# Editing a minibinder against Tcr_1902

The target is the nucleotide-binding protein Tcr_1902 from Hydrogenovibrio crunogenus.

Target sequence: MPSFDIVSELDQHELTNAVDQANKEVTTRYDFKGTDSSFELKESMVTLKTESEFQLQQMLNILIEKANRRGIDVKCMEVKDPEIQLKTAKQVVEMKEGLDAPLAKKIIKAIKESKIKVQAAKQEDTIRVTGKKRDDLQAVMQLLKGMEDLDMPLQFNNFRD

Starting binder sequence: QRRLTAAEEQDRISFKYLAFSEAVKRMPPAEAEREAEELIQDLERAISQVPPIHAFQAELLLKRVKRKQRAYREQAEELARAQ

Predicted starting complex, target first:
Amino acid sequence: MPSFDIVSELDQHELTNAVDQANKEVTTRYDFKGTDSSFELKESMVTLKTESEFQLQQMLNILIEKANRRGIDVKCMEVKDPEIQLKTAKQVVEMKEGLDAPLAKKIIKAIKESKIKVQAAKQEDTIRVTGKKRDDLQAVMQLLKGMEDLDMPLQFNNFRD
Amino acid sequence: QRRLTAAEEQDRISFKYLAFSEAVKRMPPAEAEREAEELIQDLERAISQVPPIHAFQAELLLKRVKRKQRAYREQAEELARAQ
């Protein structure tokens, strides 16, 4: 039967490139000259380090802009509260991916309430949608694209006949 | 009156939050709660005036200030009961 997966995936290559571009901007901007300012990416965690809370706020804006330019949705960013000391400022941004249980339940409920003739099942951190007709699969995708109250960006992949 | 760019608005909000964050350390809770309310209204206005990508940090600050305001309100209510 035709099927596809609903996912929320983070492209690590694009994240690396966004962080590299953010570091490049901080290195060249006059307002950061002579400061100990950097972005460090470790797996899905971006750590911002600089010398003041104001500079942290500027660096966060830089990261958001570089990520957005590469198609990374801010919805996947969990921004932790900053740690501010006299001459140091640090902030962690966790990059989220996958569909957790509450979000998966919300999506499956929406599909069920739509009365579209498909089966939707959670698969670890994704959802498999299976149906007899391709038009029904497309209707599910349109339904989900119209949902504005989702806490994560969605992608559709792994199309099968 | 000149309208601020999105970047200038972000800088204005950042400075205003930082000034608030320092000032409330030396305020009674009832006064801090009122100062938080003024900042919340300014943040909500600023969020409405910029594109969503530029609003994201202001939305983070708004959530943080609202959390602080609730704590200040609870502290002020506790002090009022102790009197």

All structures and binding outcomes described here are computed predictions, not measurements.

## Step 1: Q10N and F56A

In the starting design, the first parent, binder Q10 on helix 1 hydrogen-bonds to target N61, and binder F56 on helix 3 rests against target I64, V74 and V79. Both edits shorten the side chain.

The pair is predicted to weaken binding and is dropped. N10 has no stable partner, and A56 reaches only target V74. The binder shifts: its L60 meets target I64, its Q57 loses a hydrogen bond to the target backbone, and its R64 leaves target E53 and P82. Removing a ring from a hydrophobic patch is a plausible cost, but the edits cannot be separated.

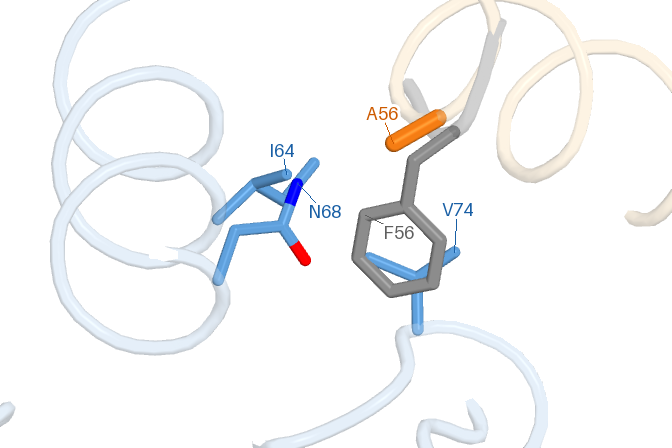
F56A near target I64, N68 and V74, with the old binder overlaid on the new pose, the old side chain gray, the new one orange and target residues blue. The close-ups each come from a single predicted structure, whose polar contacts are dashed; the text counts only contacts that most of the models share.

## Step 2: R67L

Binder R67, on helix 3, forms a salt bridge with target D81. The edit puts an uncharged leucine there.

The variant is inferior by the score, so R67 stays. L67 makes no lasting contact with the target. Leucine has neither the reach nor the charge to pair with aspartate, which makes the lost salt bridge the likely cause.

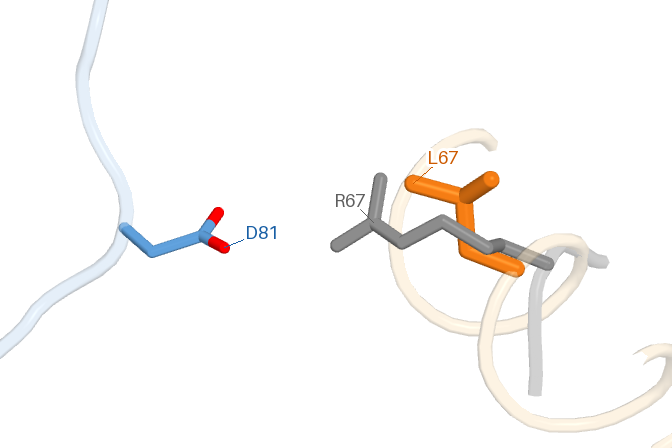
R67L beside target D81.

## Step 3: F15Q and I53L

Binder F15, on helix 1, lies against target F54 and becomes a polar glutamine. Binder I53, on helix 3, touches target I64 and N68 and becomes its isomer, leucine.

Together the edits are predicted to strengthen binding, and the variant becomes the parent. L53 keeps the same partners, while Q15 has no consistent contact in this model. Leucine's branching may fit the target helix better, but the contacts do not explain the gain, and neither edit can be credited alone.

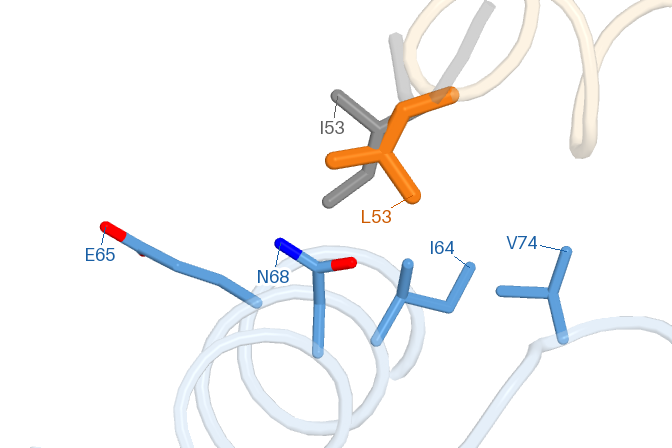
I53L among target I64, E65, N68 and V74.

## Step 4: L18V

Binder L18, on helix 1, sits against target E53 and F54. Valine keeps the position hydrophobic while making it smaller.

The result is superior by the score, and V18 is carried forward. It touches the same target residues. Nearby, binder D11 gains a hydrogen bond to target Q58, and binder S14 settles against target F54 and Q57. The shorter side chain probably lets helix 1 seat more closely.

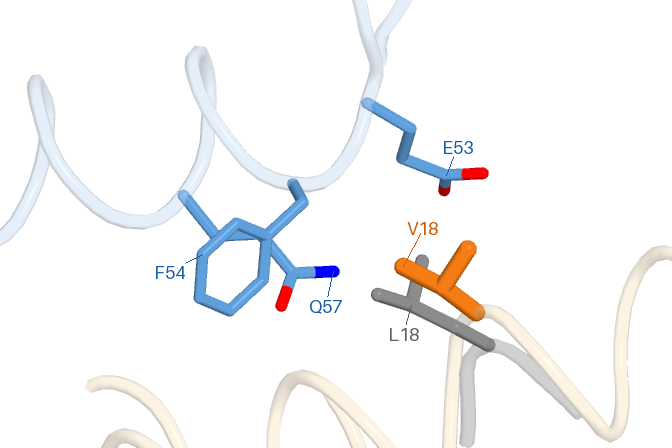
L18V with target E53, F54 and Q57.

## Step 5: S21E

Binder S21, on helix 1, only grazes target E53. The edit introduces a longer, negatively charged side chain.

Predicted binding is essentially unchanged, and the parent is kept. E21 places its charge near that of target E53. Repulsion might be expected, but at the edge of the interface, water and side-chain flexibility may soften it.

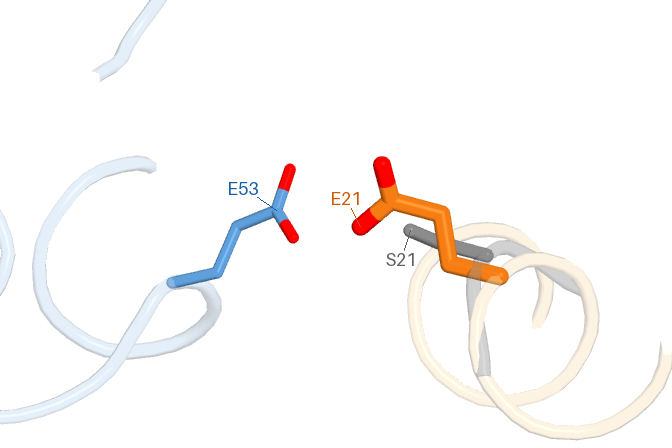
S21E next to target E53.

## Step 6: S14L and L53S

Binder S14, on helix 1, fits against target F54 and Q57 and hydrogen-bonds to the latter. Binder L53 contacts target I64 and N68. The edits exchange the two residue types.

The variant is far inferior by the score and is discarded. L14 keeps the packing without the hydrogen bond, and S53 loses hold of the target. Binder D11 loses its bond to target Q58, and binder Q57 stops packing against target Q57 and L60. New hydrogen bonds, from binder Y17 to target E53 and between the two chains' Q57 residues, apparently do not compensate. Crowding at binder position 14, lost hydrophobic contact at 53, or both could be responsible.

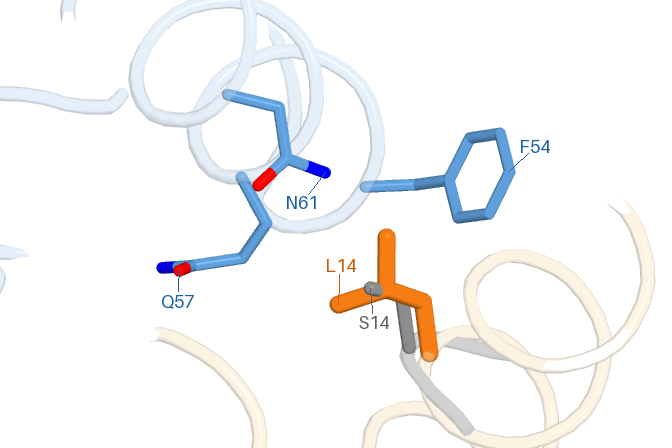
S14L with target F54, Q57 and N61.

## Step 7: S21D and R64F

Binder S21 lies just within reach of target E53. Binder R64, on helix 3, forms a salt bridge with target D81 and leans on target P82. One edit adds a negative charge and the other removes a positive one.

The pair is predicted to weaken binding greatly, and the parent stands. The variant cannot be placed reliably on the target, so its contacts are unknown. A more negative binder plausibly suits the acidic surface around target E53 and D81 poorly, though each edit's share is unclear.

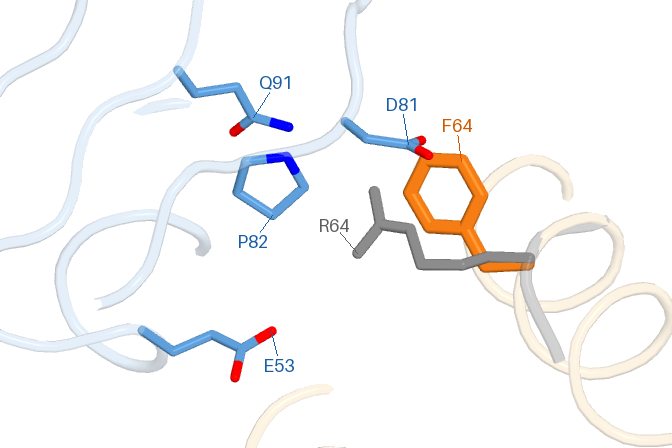
R64F near target E53, D81, P82 and Q91, with the variant overlaid on the parent's pose.

## Step 8: L53D and Q57G

Both edits fall on helix 3. Binder L53 covers target I64 and N68. Binder Q57 hydrogen-bonds to target N61 and the backbone of target Q57, and lies along target Q57 and L60.

By the score, this variant is far inferior, and neither edit is kept. No trustworthy binding pose emerges. The chemistry suggests several costs: aspartate brings a charge to a hydrophobic contact, while glycine removes a hydrogen-bonding side chain and tends to destabilize helices.

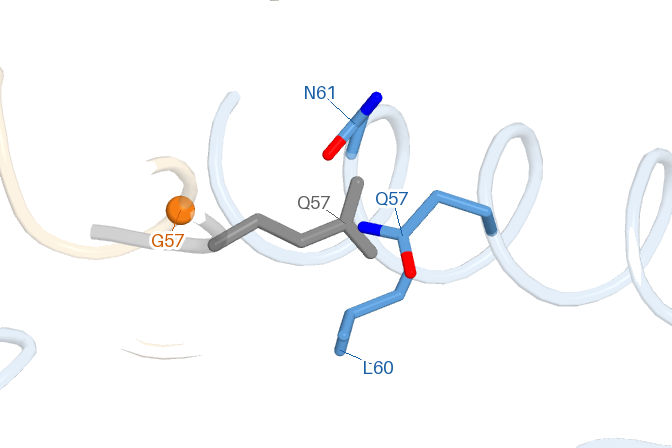
Binder Q57G with target Q57, L60 and N61.

## Step 9: E9V and Q15L

Both edits make helix 1 more hydrophobic. Binder E9 has no regular target contact, while binder Q15, in the current parent, rests on target F54.

The combination is predicted to strengthen binding and becomes the parent. V9 stays clear of the target, and L15 keeps the contact with target F54. Leucine is probably a better partner for that ring than a polar amide, although removing the charge at binder position 9 may also help.

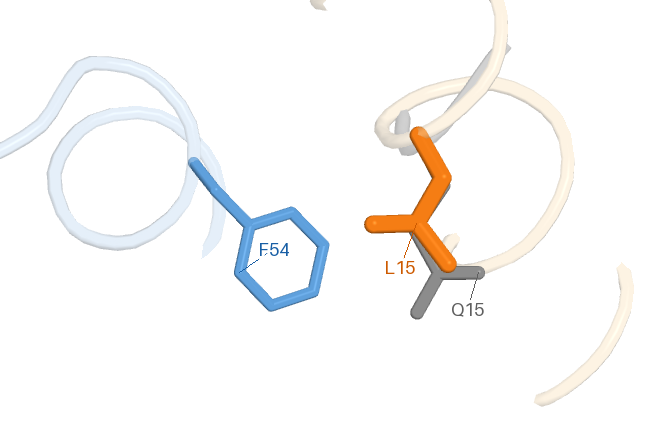
Q15L beside target F54.

## Step 10: R64M

Binder R64 pairs with target D81 and touches target P82. Methionine offers a long, flexible chain without the charge.

This edit is predicted to weaken binding sharply, so R64 remains. M64 finds no stable partner. Along helix 3, binder L53 loses target I64, binder F56 loses target V79, and binder Q57 loses its bond to the target backbone while gaining packing against target N61. The salt bridge appears to help hold the whole helix in place.

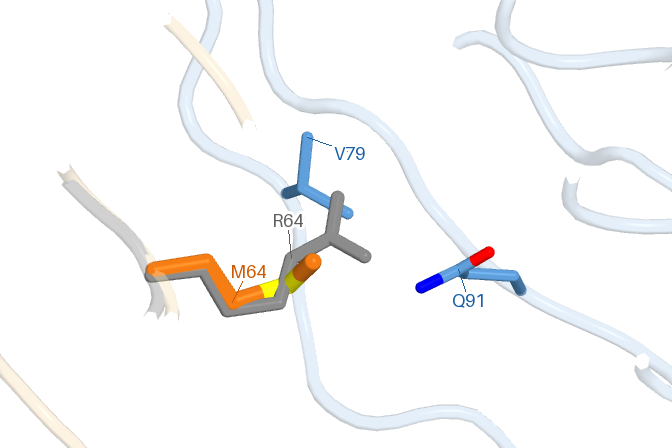
R64M near target V79 and Q91, with the old binder overlaid on the new pose.

## Step 11: F56M

Binder F56 occupies the hydrophobic patch of target I64, V74 and V79. The edit trades its ring for a flexible nonpolar chain.

The variant is far inferior by the score and is set aside. M56 reaches target I64 and V74 but not V79. Binder L53 loses target I64, binder L61 loses target Q57, and binder Q57 exchanges packing against target L60 for target N61. Hydrophobicity alone seems insufficient here, and the broad, rigid ring may also position its neighbors.

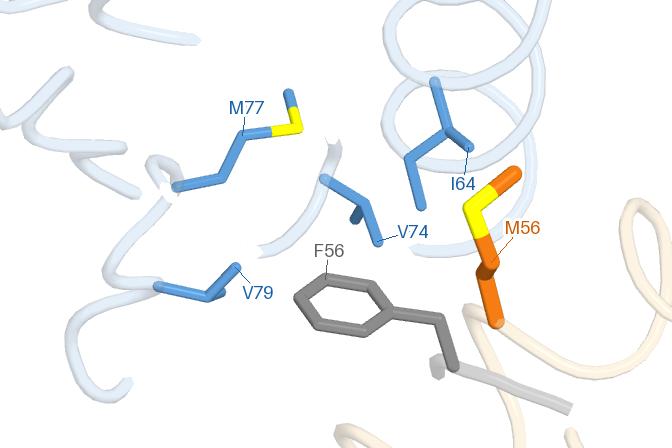
F56M among target I64, V74, M77 and V79.

## Step 12: Q10L and V18L

Binder Q10 now only brushes target N61, and binder V18 contacts target E53 and F54. Both become leucine, which at position 18 restores the starting residue.

A large weakening of binding is predicted, and the parent is retained. L10 has no steady partner, while L18 touches the same residues as valine. Binder S14 loses its packing against target F54 and Q57, and binder Y17 loses target E53, although binder R64 gains a salt bridge to that glutamate. As step 4 suggests, leucine at 18 may prop helix 1 away from the target, but Q10L could add to the loss.

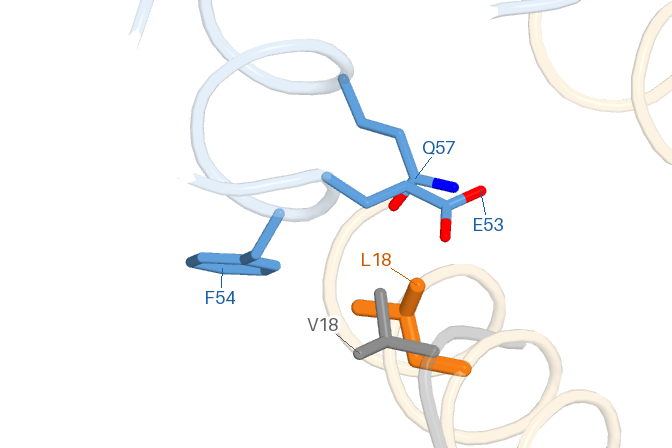
V18L with target E53, F54 and Q57.

## Step 13: E37Q

Binder E37 sits on helix 2 without any persistent target contact. Glutamine keeps its shape and removes its charge.

The variant is about level with the parent by the score and is not adopted. Q37 also stays off the target, so this charge probably matters little to the interface.

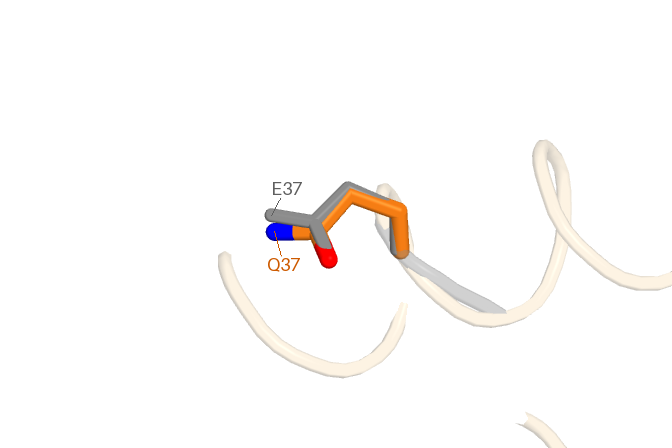
E37Q, with no target residue close enough to draw.

## Step 14: Q57Y

Binder Q57 bonds to target N61 and the backbone of target Q57, and packs against target Q57 and L60. Tyrosine replaces its amide with a bulky phenol ring.

The edit is predicted to weaken binding severely and is dropped. Y57 retains the packing and hydrogen-bonds to target Q57, but the bonds to the backbone and to target N61 disappear. Binder L61 also loses target Q57. Glutamine's separate donor and acceptor groups likely match this site in a way that a hydroxyl on a rigid ring cannot.

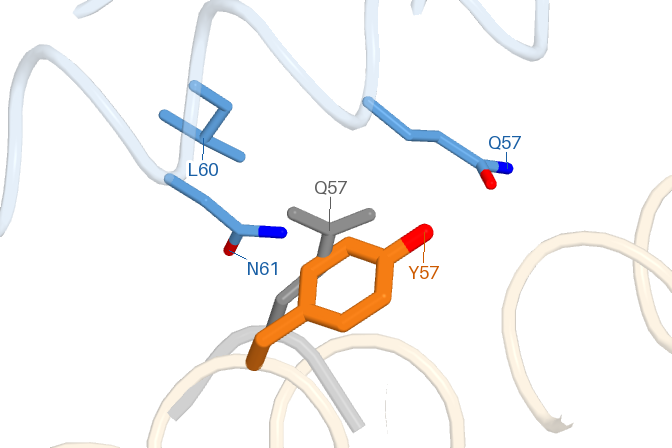
Binder Q57Y with target Q57, L60 and N61.

## Step 15: D11I and L53Q

Binder D11, on helix 1, makes only glancing contact with target F54 and Q58 in this parent. Binder L53 lies against target I64 and N68.

The pair is inferior by the score, leaving the parent in place. I11 remains marginal, and Q53 makes no sustained contact. Binder S14 gains a hydrogen bond to target Q58, but binder Q57 loses its bond to target N61 and its packing against target Q57. A polar residue at binder position 53 again looks costly, though it is never tested alone.

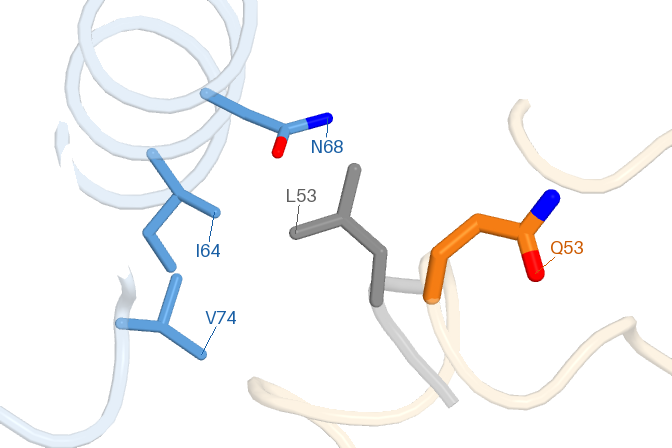
L53Q near target I64, N68 and V74.

## Step 16: L39I

Binder L39, on helix 2, has no stable contact with the target. Isoleucine moves the side chain's branch closer to the backbone.

The variant is superior by the score and becomes the parent. I39 does not engage the target either. Binder D11 gains packing against target F54, while binder F56 loses target V79 and binder L61 loses target Q57. These contacts do not explain the gain, which may come from a subtle repacking of the binder's helices.

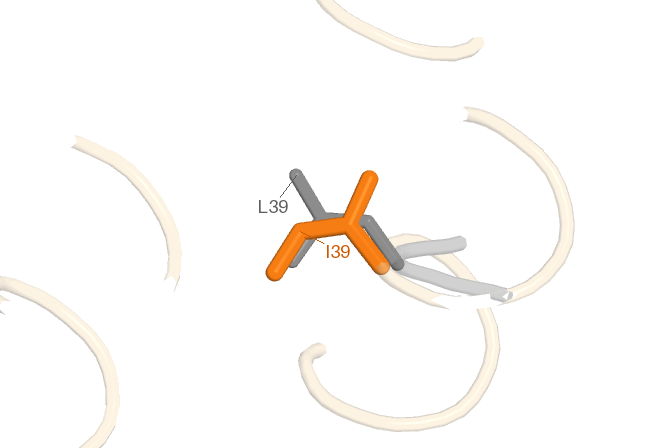
L39I, with no target residue near enough to show.

## Step 17: Q57M

Binder Q57 still bonds to target N61 and the backbone of target Q57, while touching target Q57 and L60. Methionine is similar in size but lacks the amide.

The edit is predicted to weaken binding and is not kept. M57 packs against target Q57, L60 and N61 without hydrogen bonds. Binder D11 also loses target F54, and binder S14 loses its packing against target Q57. Filling the space apparently does not replace the polar interactions.

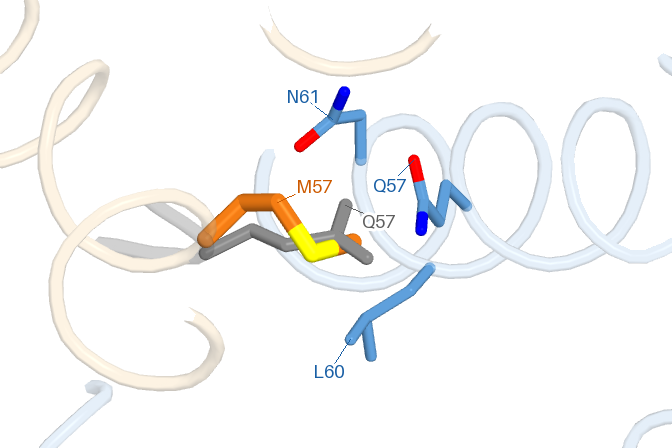
Binder Q57M with target Q57, L60 and N61.

## The final design

The best design is the parent from step 16, which is far superior to the start by the score and has a confidently predicted interface. It carries E9V, F15L (by way of glutamine), L18V, L39I and I53L.

Final sequence: QRRLTAAEVQDRISLKYVAFSEAVKRMPPAEAEREAEEIIQDLERAISQVPPLHAFQAELLLKRVKRKQRAYREQAEELARAQ

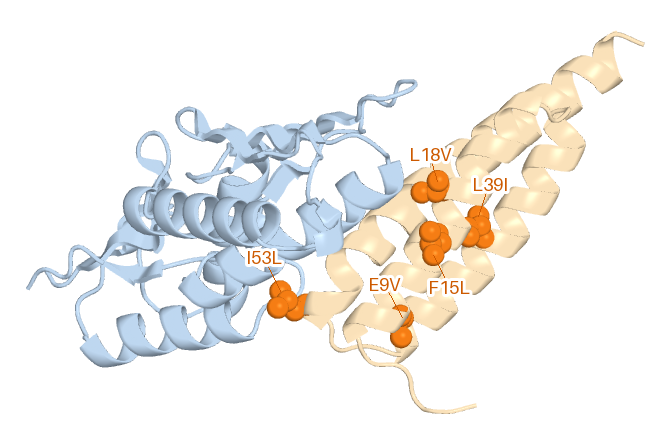
The final complex, with the target pale blue, the binder pale orange and side chains that differ from the start as orange spheres.

## What this target wants from a binder

On binder helix 3, the predictions favor a hydrophobic residue such as leucine at 53, against target I64 and N68, and phenylalanine at 56, against target I64 and V74. They favor glutamine at binder position 57 for its hydrogen bonds to target N61 and the target backbone, and arginines at binder positions 64 and 67 to pair with target D81. Binder L60 covers target V79, though no edit tests it.

On binder helix 1, the favored design surrounds target F54 with D11, S14, L15 and V18. Valine is preferred to leucine at 18. A small hydrogen-bonding residue at 14 and leucine at 15 also look suitable, but that evidence comes from paired edits.

The predictions argue against neutralizing either arginine, replacing the ring at binder position 56 or giving up the amide at 57. Less certainly, they disfavor polar residues at binder position 53 and added bulk at 14.